The binder covers a patch of helices and loops on a HAD domain-containing protein from Burkholderiales, where tryptophans lie among charged and small polar side chains.

Target sequence: MNTWSANHSPEPLAAHAPSRARGEDLQLNRPGLYGGLAPDTLQVVYLGVSGVLHPSASLYELIEGRSPWDDGHRPYEAVPVLERALRAWPQARIVLTSTQPWAKGLPTVLEALGPSLASRVLGYTYEDLTTRLQRGPRQHPLSNQDYWRLNKSDIVRLHAQWLRPAAWLAVDDDTILWTTDESRHHLVAVDGCKGLLDPAAQDRLLTVLTGQFGLGSGTADSQT

The starting design is a three-helix minibinder of 63 residues: MTRSELRLQFKNLLDEVFDNADQFSQADQDEADYLGGAFSVAYDNKDYVRALRIKRQLKALIS

Here is the predicted structure of the unmutated complex.
Amino acid sequence: MNTWSANHSPEPLAAHAPSRARGEDLQLNRPGLYGGLAPDTLQVVYLGVSGVLHPSASLYELIEGRSPWDDGHRPYEAVPVLERALRAWPQARIVLTSTQPWAKGLPTVLEALGPSLASRVLGYTYEDLTTRLQRGPRQHPLSNQDYWRLNKSDIVRLHAQWLRPAAWLAVDDDTILWTTDESRHHLVAVDGCKGLLDPAAQDRLLTVLTGQFGLGSGTADSQT
Amino acid sequence: MTRSELRLQFKNLLDEVFDNADQFSQADQDEADYLGGAFSVAYDNKDYVRALRIKRQLKALIS
Repeated sequence: MNTWSANHSPEPLAAHAPSRARGEDLQLNRPGLYGGLAPDTLQVVYLGVSGVLHPSASLYELIEGRSPWDDGHRPYEAVPVLERALRAWPQARIVLTSTQPWAKGLPTVLEALGPSLASRVLGYTYEDLTTRLQRGPRQHPLSNQDYWRLNKSDIVRLHAQWLRPAAWLAVDDDTILWTTDESRHHLVAVDGCKGLLDPAAQDRLLTVLTGQFGLGSGTADSQT
Repeated sequence: MTRSELRLQFKNLLDEVFDNADQFSQADQDEADYLGGAFSVAYDNKDYVRALRIKRQLKALIS
């Protein structure tokens, strides 16, 4: 069975998905903080999961000829890397760009992220395809068919236009879909077979964090 | 075939259905939407074998 086990689009959030069943929890239709003025401290990491927090199992198997799990990799193994990096930016929040919160439920992904990263999560780009992103008080850029037809970089850009963070970056392994010079300045590109355990990706993460969020509070007080 | 070509080919098949929805039954439109979601998950997981299989299913539905 693939990583998406037969839950058709009507099932993940249609009736009883934990996070979507509480549509009032969707932050994107809260214009007070995000609809008026974005605070100059709101910093958003658009975060992938497969290929970022652990190797993409399918890509790894295609290239290496065996499962990453047989080579000792584990789901979400790179969470401590991201936790450590974000300590210098205590205001940074996360929006998940993966289909996994939609397909498996947001609570399952939050549990895997652990309490530190989970507390930063505002939502995910695929949430509530039938309501919030399509029907909020701002212009609705996306229908269901748009989600199926857009590149991830377009989905992220449109989400950032809605959320209006003071700064944002993305961590993604599908770099060919990030085609403009401007969008590439926001991108922490990772090798989908290594994710954020790759030292080169960790160096790029720090570079993009510093460039987009400013100098971190890398001192004992951990403030920026 | 590259993953960008695979994605584009699938998008073009979806465009054929939804841009011409009056030429497809509601059942075919519902199946195309289901395949759109299934493709998105497979592609996001880098499961290109499954993604290609889903593209072929959509092409068969249109043919």

All structures, and all judgments of whether binding rises, falls or holds, are computed rather than measured. Each mutant is made from the running best, initially the starting design, and compared with it. Residues belong to the binder unless identified as the target's.

## Mutant 1: S40H and V49A

S40, in helix 2, rests against target W148, while V49, in helix 3, has no lasting target contact. The predicted grip on the target tightens, and both substitutions are kept.

The binder shifts, and H40 packs against target Y126 and W148, hydrogen bonding to the former and to the backbone of the latter. A49 makes no steady contact. The larger, polar ring plausibly helps, although neither substitution is tested alone.

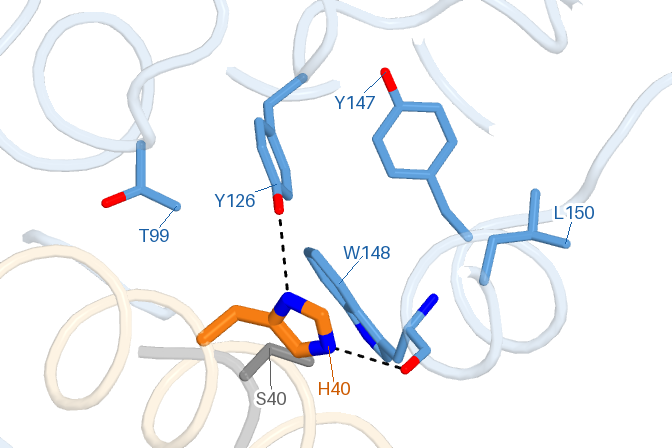
S40H near target Y126 and W148, with the old side chain gray, the new one orange and target residues blue. Here and below, any dashes link polar atoms that lie close in one sampled model; the text counts only contacts that most of the models share.

## Mutant 2: K46E

K46, in the loop after helix 2, touches target S50 and S56 and forms a salt bridge with target D173. Under K46E, predicted affinity moves sharply upward, and the substitution is carried forward.

In a shifted pose, E46 hydrogen bonds to target S50 and H54 and packs against target P68 and W69. The gain may owe more to fitting this partly nonpolar site than to the charge reversal itself.

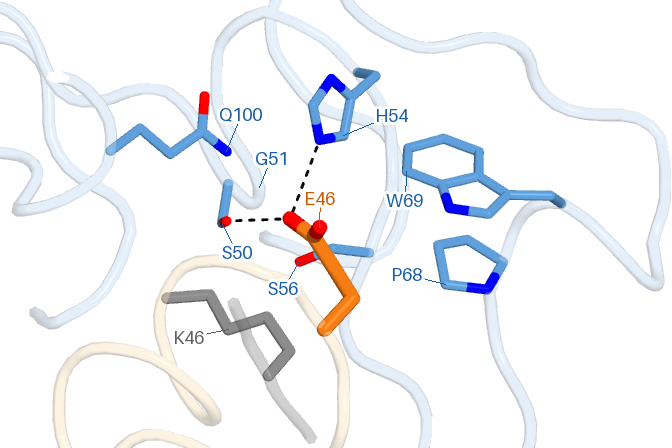
K46E among target S50, H54, P68 and W69.

## Mutant 3: R7V and L14Y

In helix 1, R7 pairs with target D174 and lies against target K152 and L177, while L14 contacts target W148 and R149. This sequence is predicted to bind much more loosely and is discarded.

V7 only grazes target L177, Y14 adds contact with target Q145, and the binder moves. Either the lost reach and charge of arginine or the bulk of tyrosine could be responsible.

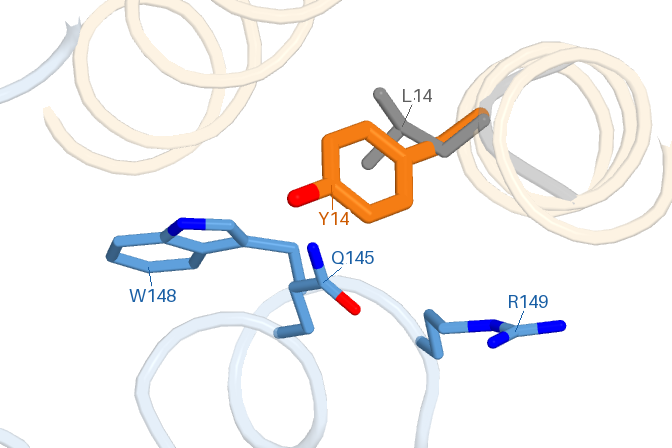
L14Y near target Q145, W148 and R149, with the old binder superimposed on the new pose.

## Mutant 4: K11F and D44S

K11, in helix 1, runs along target R149, L150 and N151, bonding to the backbone of the first. D44, in helix 2, hydrogen bonds to target T99 and, through its own backbone, to target S50 and Q100. In the model, this mutant greatly underperforms the running best.

No reliable placement emerges, so its contacts are unknown. Phenylalanine cannot reproduce lysine's hydrogen bonding, and serine has less reach than aspartate; either loss may matter.

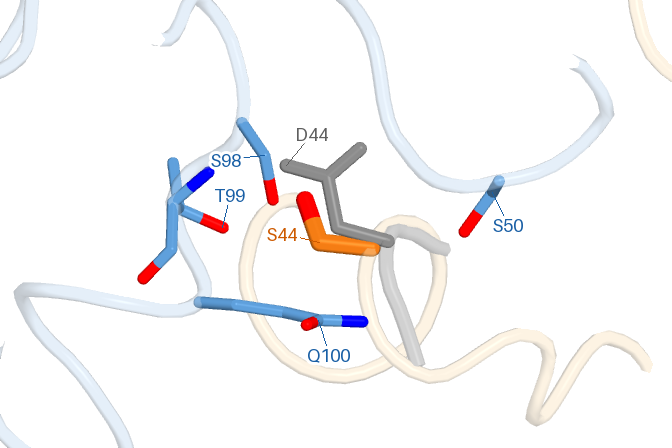
D44S near target S50, T99 and Q100, with the mutant superimposed on the earlier pose.

## Mutant 5: N20S and Y48P

N20, in helix 1, has no stable target partner, whereas Y48, in helix 3, hydrogen bonds to target S56 and leans on target L62. Modeling suggests that the binder loses much of its affinity.

S20 likewise has no partner, and P48 meets target S58 in an altered pose. Proline removes the aromatic ring and constrains the backbone, a plausible cause that the paired substitution leaves unproven.

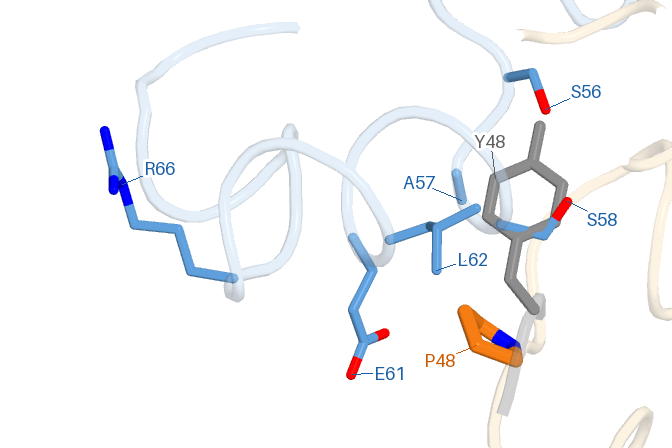
Y48P beside target S56, S58 and L62.

## Mutant 6: R3L and D19H

Both helix 1 residues form salt bridges, R3 with target D173 and D19 with target R149. R3 also contacts target S50 and L62. Versus the running best, the mutant is expected to bind far worse.

Its position on the target is uncertain. Removing charge pairs at both ends of the helix may undo its anchoring, but the two need not contribute equally.

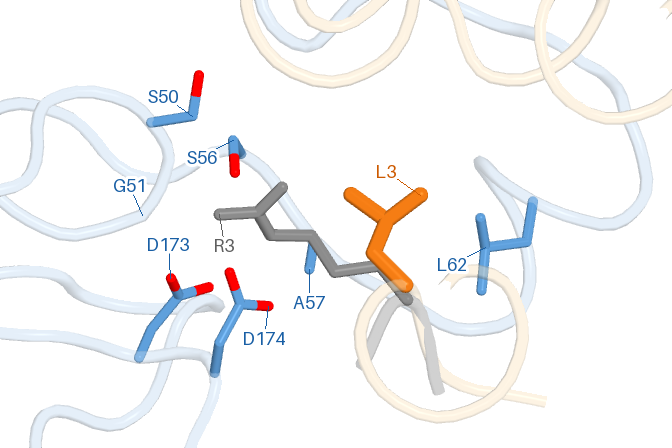
R3L near target S50, L62 and D173, with the mutant placed in the earlier pose.

## Mutant 7: E46A

Loop residue E46 hydrogen bonds to target S50 and H54 and lies against target P68 and W69. The modeled grip of the E46A mutant loosens greatly.

No dependable pose is found. This single substitution points to position 46 as important, probably because a methyl group is too small to occupy the site.

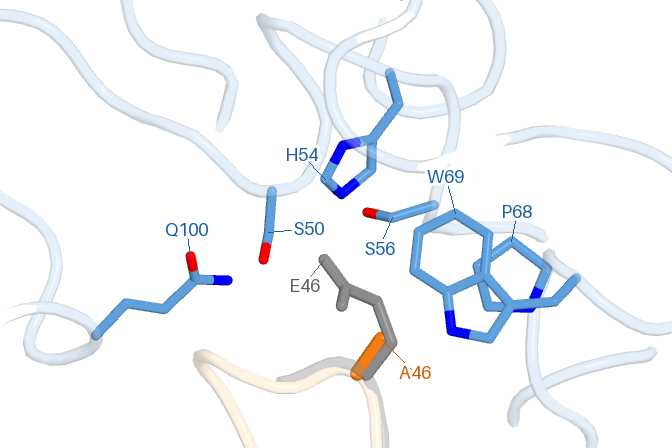
E46A near target S50, H54, P68 and W69, overlaid on the earlier pose.

## Mutant 8: F18I

F18, in helix 1, lies against target Q145 and R149. Under F18I, computed affinity moves steeply downward.

The mutant cannot be placed with confidence. A flat ring may cover these long target side chains in a way that branched isoleucine cannot, so hydrophobicity alone appears insufficient.

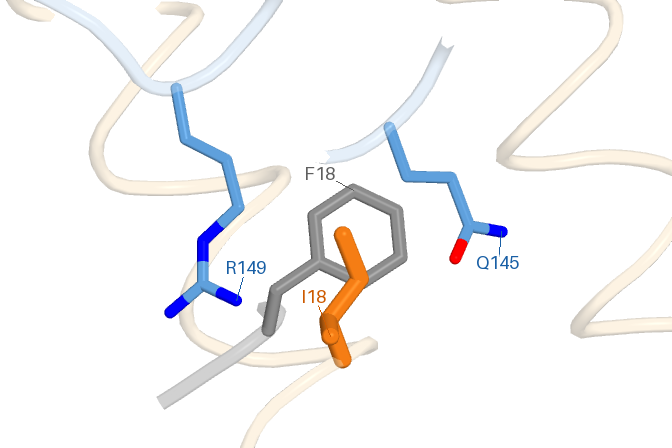
F18I beside target Q145 and R149.

## Mutant 9: L14N and V41I

L14, in helix 1, contacts target W148 and R149, and V41, in helix 2, contacts target W102 and A103. The sequence containing both substitutions is predicted to bind far more loosely.

N14 trades its packing for a hydrogen bond to target Q145, while I41 keeps valine's partners. Lost nonpolar cover on target W148 is a likely cost, though crowding by isoleucine cannot be excluded.

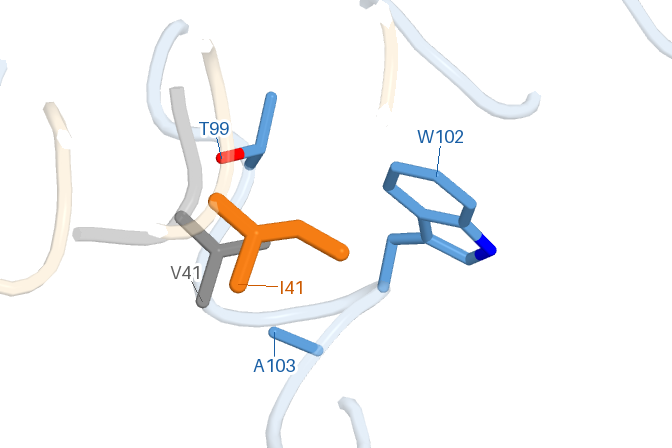
V41I beside target T99, W102 and A103.

## Mutant 10: D33V and E46I

D33, in helix 2, hydrogen bonds to target W148 and the backbone of target Q145. E46 bonds to target S50 and H54 while touching target P68 and W69. As modeled, this mutant outperforms the running best and replaces it.

V33 packs against target N144 and Q145, and I46 against target S50, S56, P68 and W69. Glutamate's charge and hydrogen bonds thus seem dispensable if a sizeable nonpolar group fills the site. The gain cannot be assigned to either substitution alone.

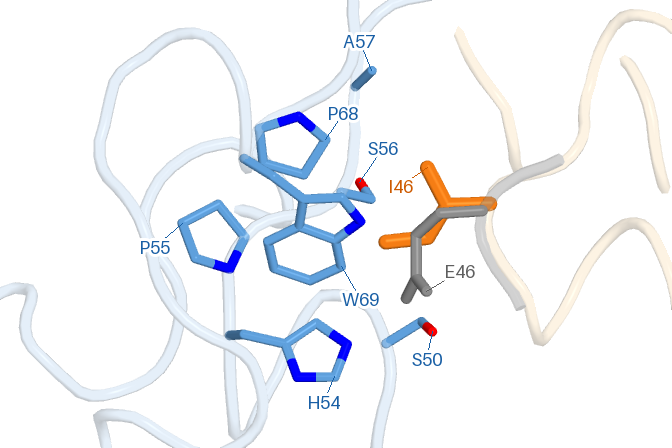
E46I among target S50, S56, P68 and W69.

## Mutant 11: K11Q and L52H

K11, in helix 1, now contacts target R149 and N151, and L52, in helix 3, meets target L59. Modeling indicates a large loss of affinity.

The pose changes, with Q11 bonding to the backbone of target R149 and H52 making no persistent contact. Both positions give up packing, which may outweigh the hydrogen bond gained.

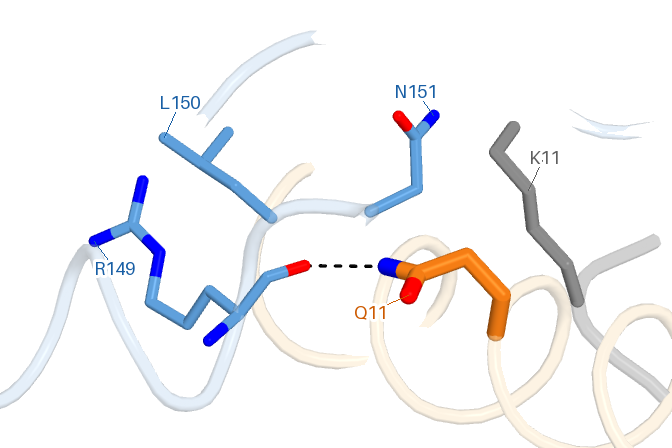
K11Q alongside target R149, L150 and N151.

## Mutant 12: R3P

R3, at the start of helix 1, hydrogen bonds to target S56 and the backbone of target S50, and pairs with target D173. Versus the running best, R3P is predicted to bind about equally well, and it is not adopted.

P3 merely brushes target A57 and L59, so arginine's contacts apparently add little net strength. Proline is also often tolerated in a helix's first turn. This casts suspicion on D19H in mutant 6, although leucine and proline may behave differently.

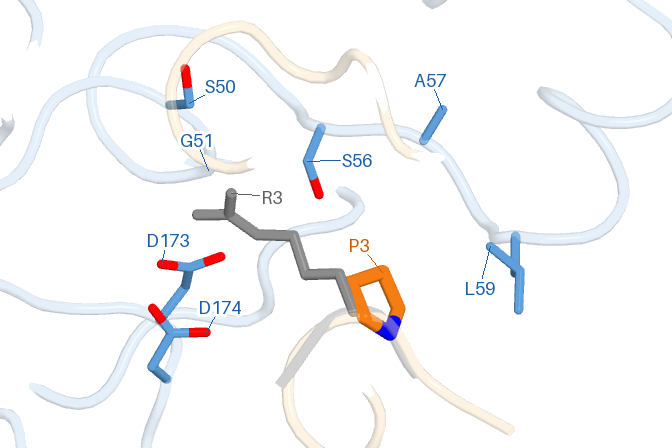
R3P near target S50, S56, A57, L59 and D173.

## Mutant 13: G36L

G36, in helix 2, makes only glancing contact with target W148. The predicted grip of the G36L mutant loosens markedly.

L36 packs against that tryptophan, but L14 loses its contact with it. The added bulk seems to displace existing packing where the helix approaches the target.

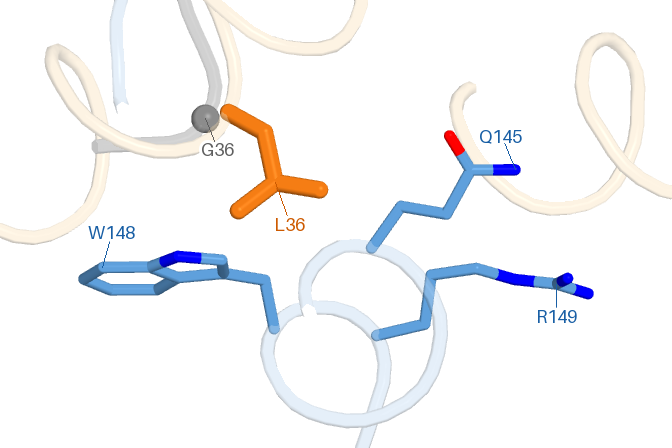
G36L beside target Q145, W148 and R149.

## Mutant 14: S4N and F18S

In helix 1, S4 hydrogen bonds to target D174 and touches target I176, while F18 covers target Q145 and R149. Under these substitutions, expected affinity drops sharply.

N4 keeps its neighbors but loses the hydrogen bond. S18 bonds to target R149 but no longer reaches target Q145. Loss of the ring could suffice, given F18I, though S4N may contribute.

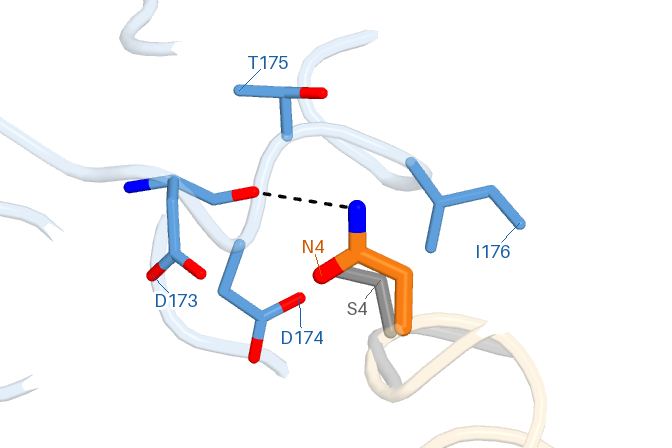
S4N beside target D174 and I176.

## Mutant 15: F18E and G37W

F18 rests on target Q145 and R149, and G37, in helix 2, lightly touches target W102 and W148. This sequence is computed to bind much more loosely.

E18 still meets target R149 but brings negative charge near target D146. W37 contacts target P12, W102 and W148. Loss of the phenyl ring, repulsion or crowding at position 37 could each outweigh that added packing.

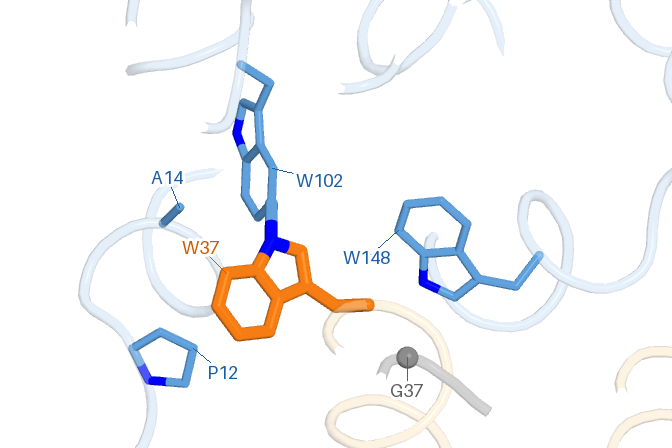
G37W among target P12, W102 and W148.

## Mutant 16: G37N and Y48N

G37 skims target W102 and W148, while Y48, in helix 3, now packs against target A57 and L62. In the prediction, the mutant falls far short of the running best.

N37 contacts both tryptophans and hydrogen bonds to target W148, N48 retains only target L62, and the binder shifts. Added bulk at 37 or the missing ring at 48 may be responsible; neither is isolated.

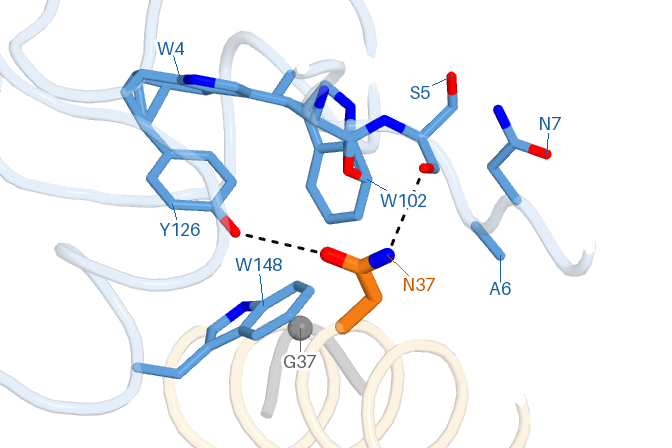
G37N near target W102 and W148.

## Mutant 17: E31Q and I46M

E31, in helix 2, grazes target M1, and loop residue I46 contacts target S50, S56, P68 and W69. Modeling suggests that the binder roughly retains its affinity, and the running best is unchanged.

Q31 has no lasting contact, while M46 keeps isoleucine's partners and adds target H54. The site appears to accept nonpolar side chains of different shapes.

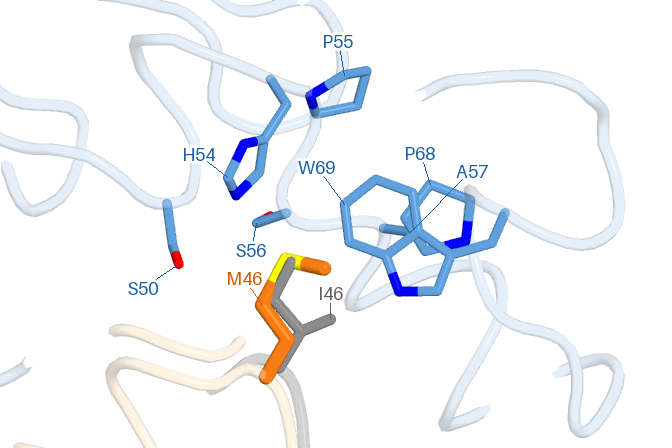
I46M among target S50, H54, S56, P68 and W69.

## What the predictions favor

The best design, mutant 10, carries D33V, S40H, K46I and V49A relative to the start. It is predicted to bind far better than the starting design, with a confidently modeled interface.

Final sequence: MTRSELRLQFKNLLDEVFDNADQFSQADQDEAVYLGGAFHVAYDNIDYARALRIKRQLKALIS

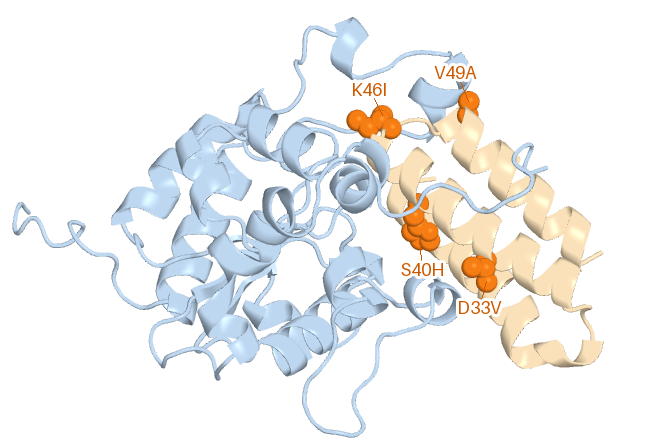
The final complex, with the target pale blue, the binder pale orange and side chains that differ from the start as orange spheres.

The predictions favor a substantial side chain at position 46 against target P68 and W69: isoleucine, methionine or glutamate, rather than alanine or lysine. They also favor the ring of F18 over target Q145 and R149, and glycine at 36 beside target W148. Single substitutions support the importance of all three positions.

Paired substitutions give less certain support to H40 and nonpolar L14 against target W148, V33 near target Q145, long K11 and acidic D19 at target R149, hydrogen-bonding D44 at target T99, and aromatic Y48 against target L62. Position 3 can lose its arginine at little predicted cost. The predictions disfavor bulk at 36, and possibly 37, as well as polar replacements for the packing residues at 14, 18, 48 and 52, even where a new hydrogen bond forms.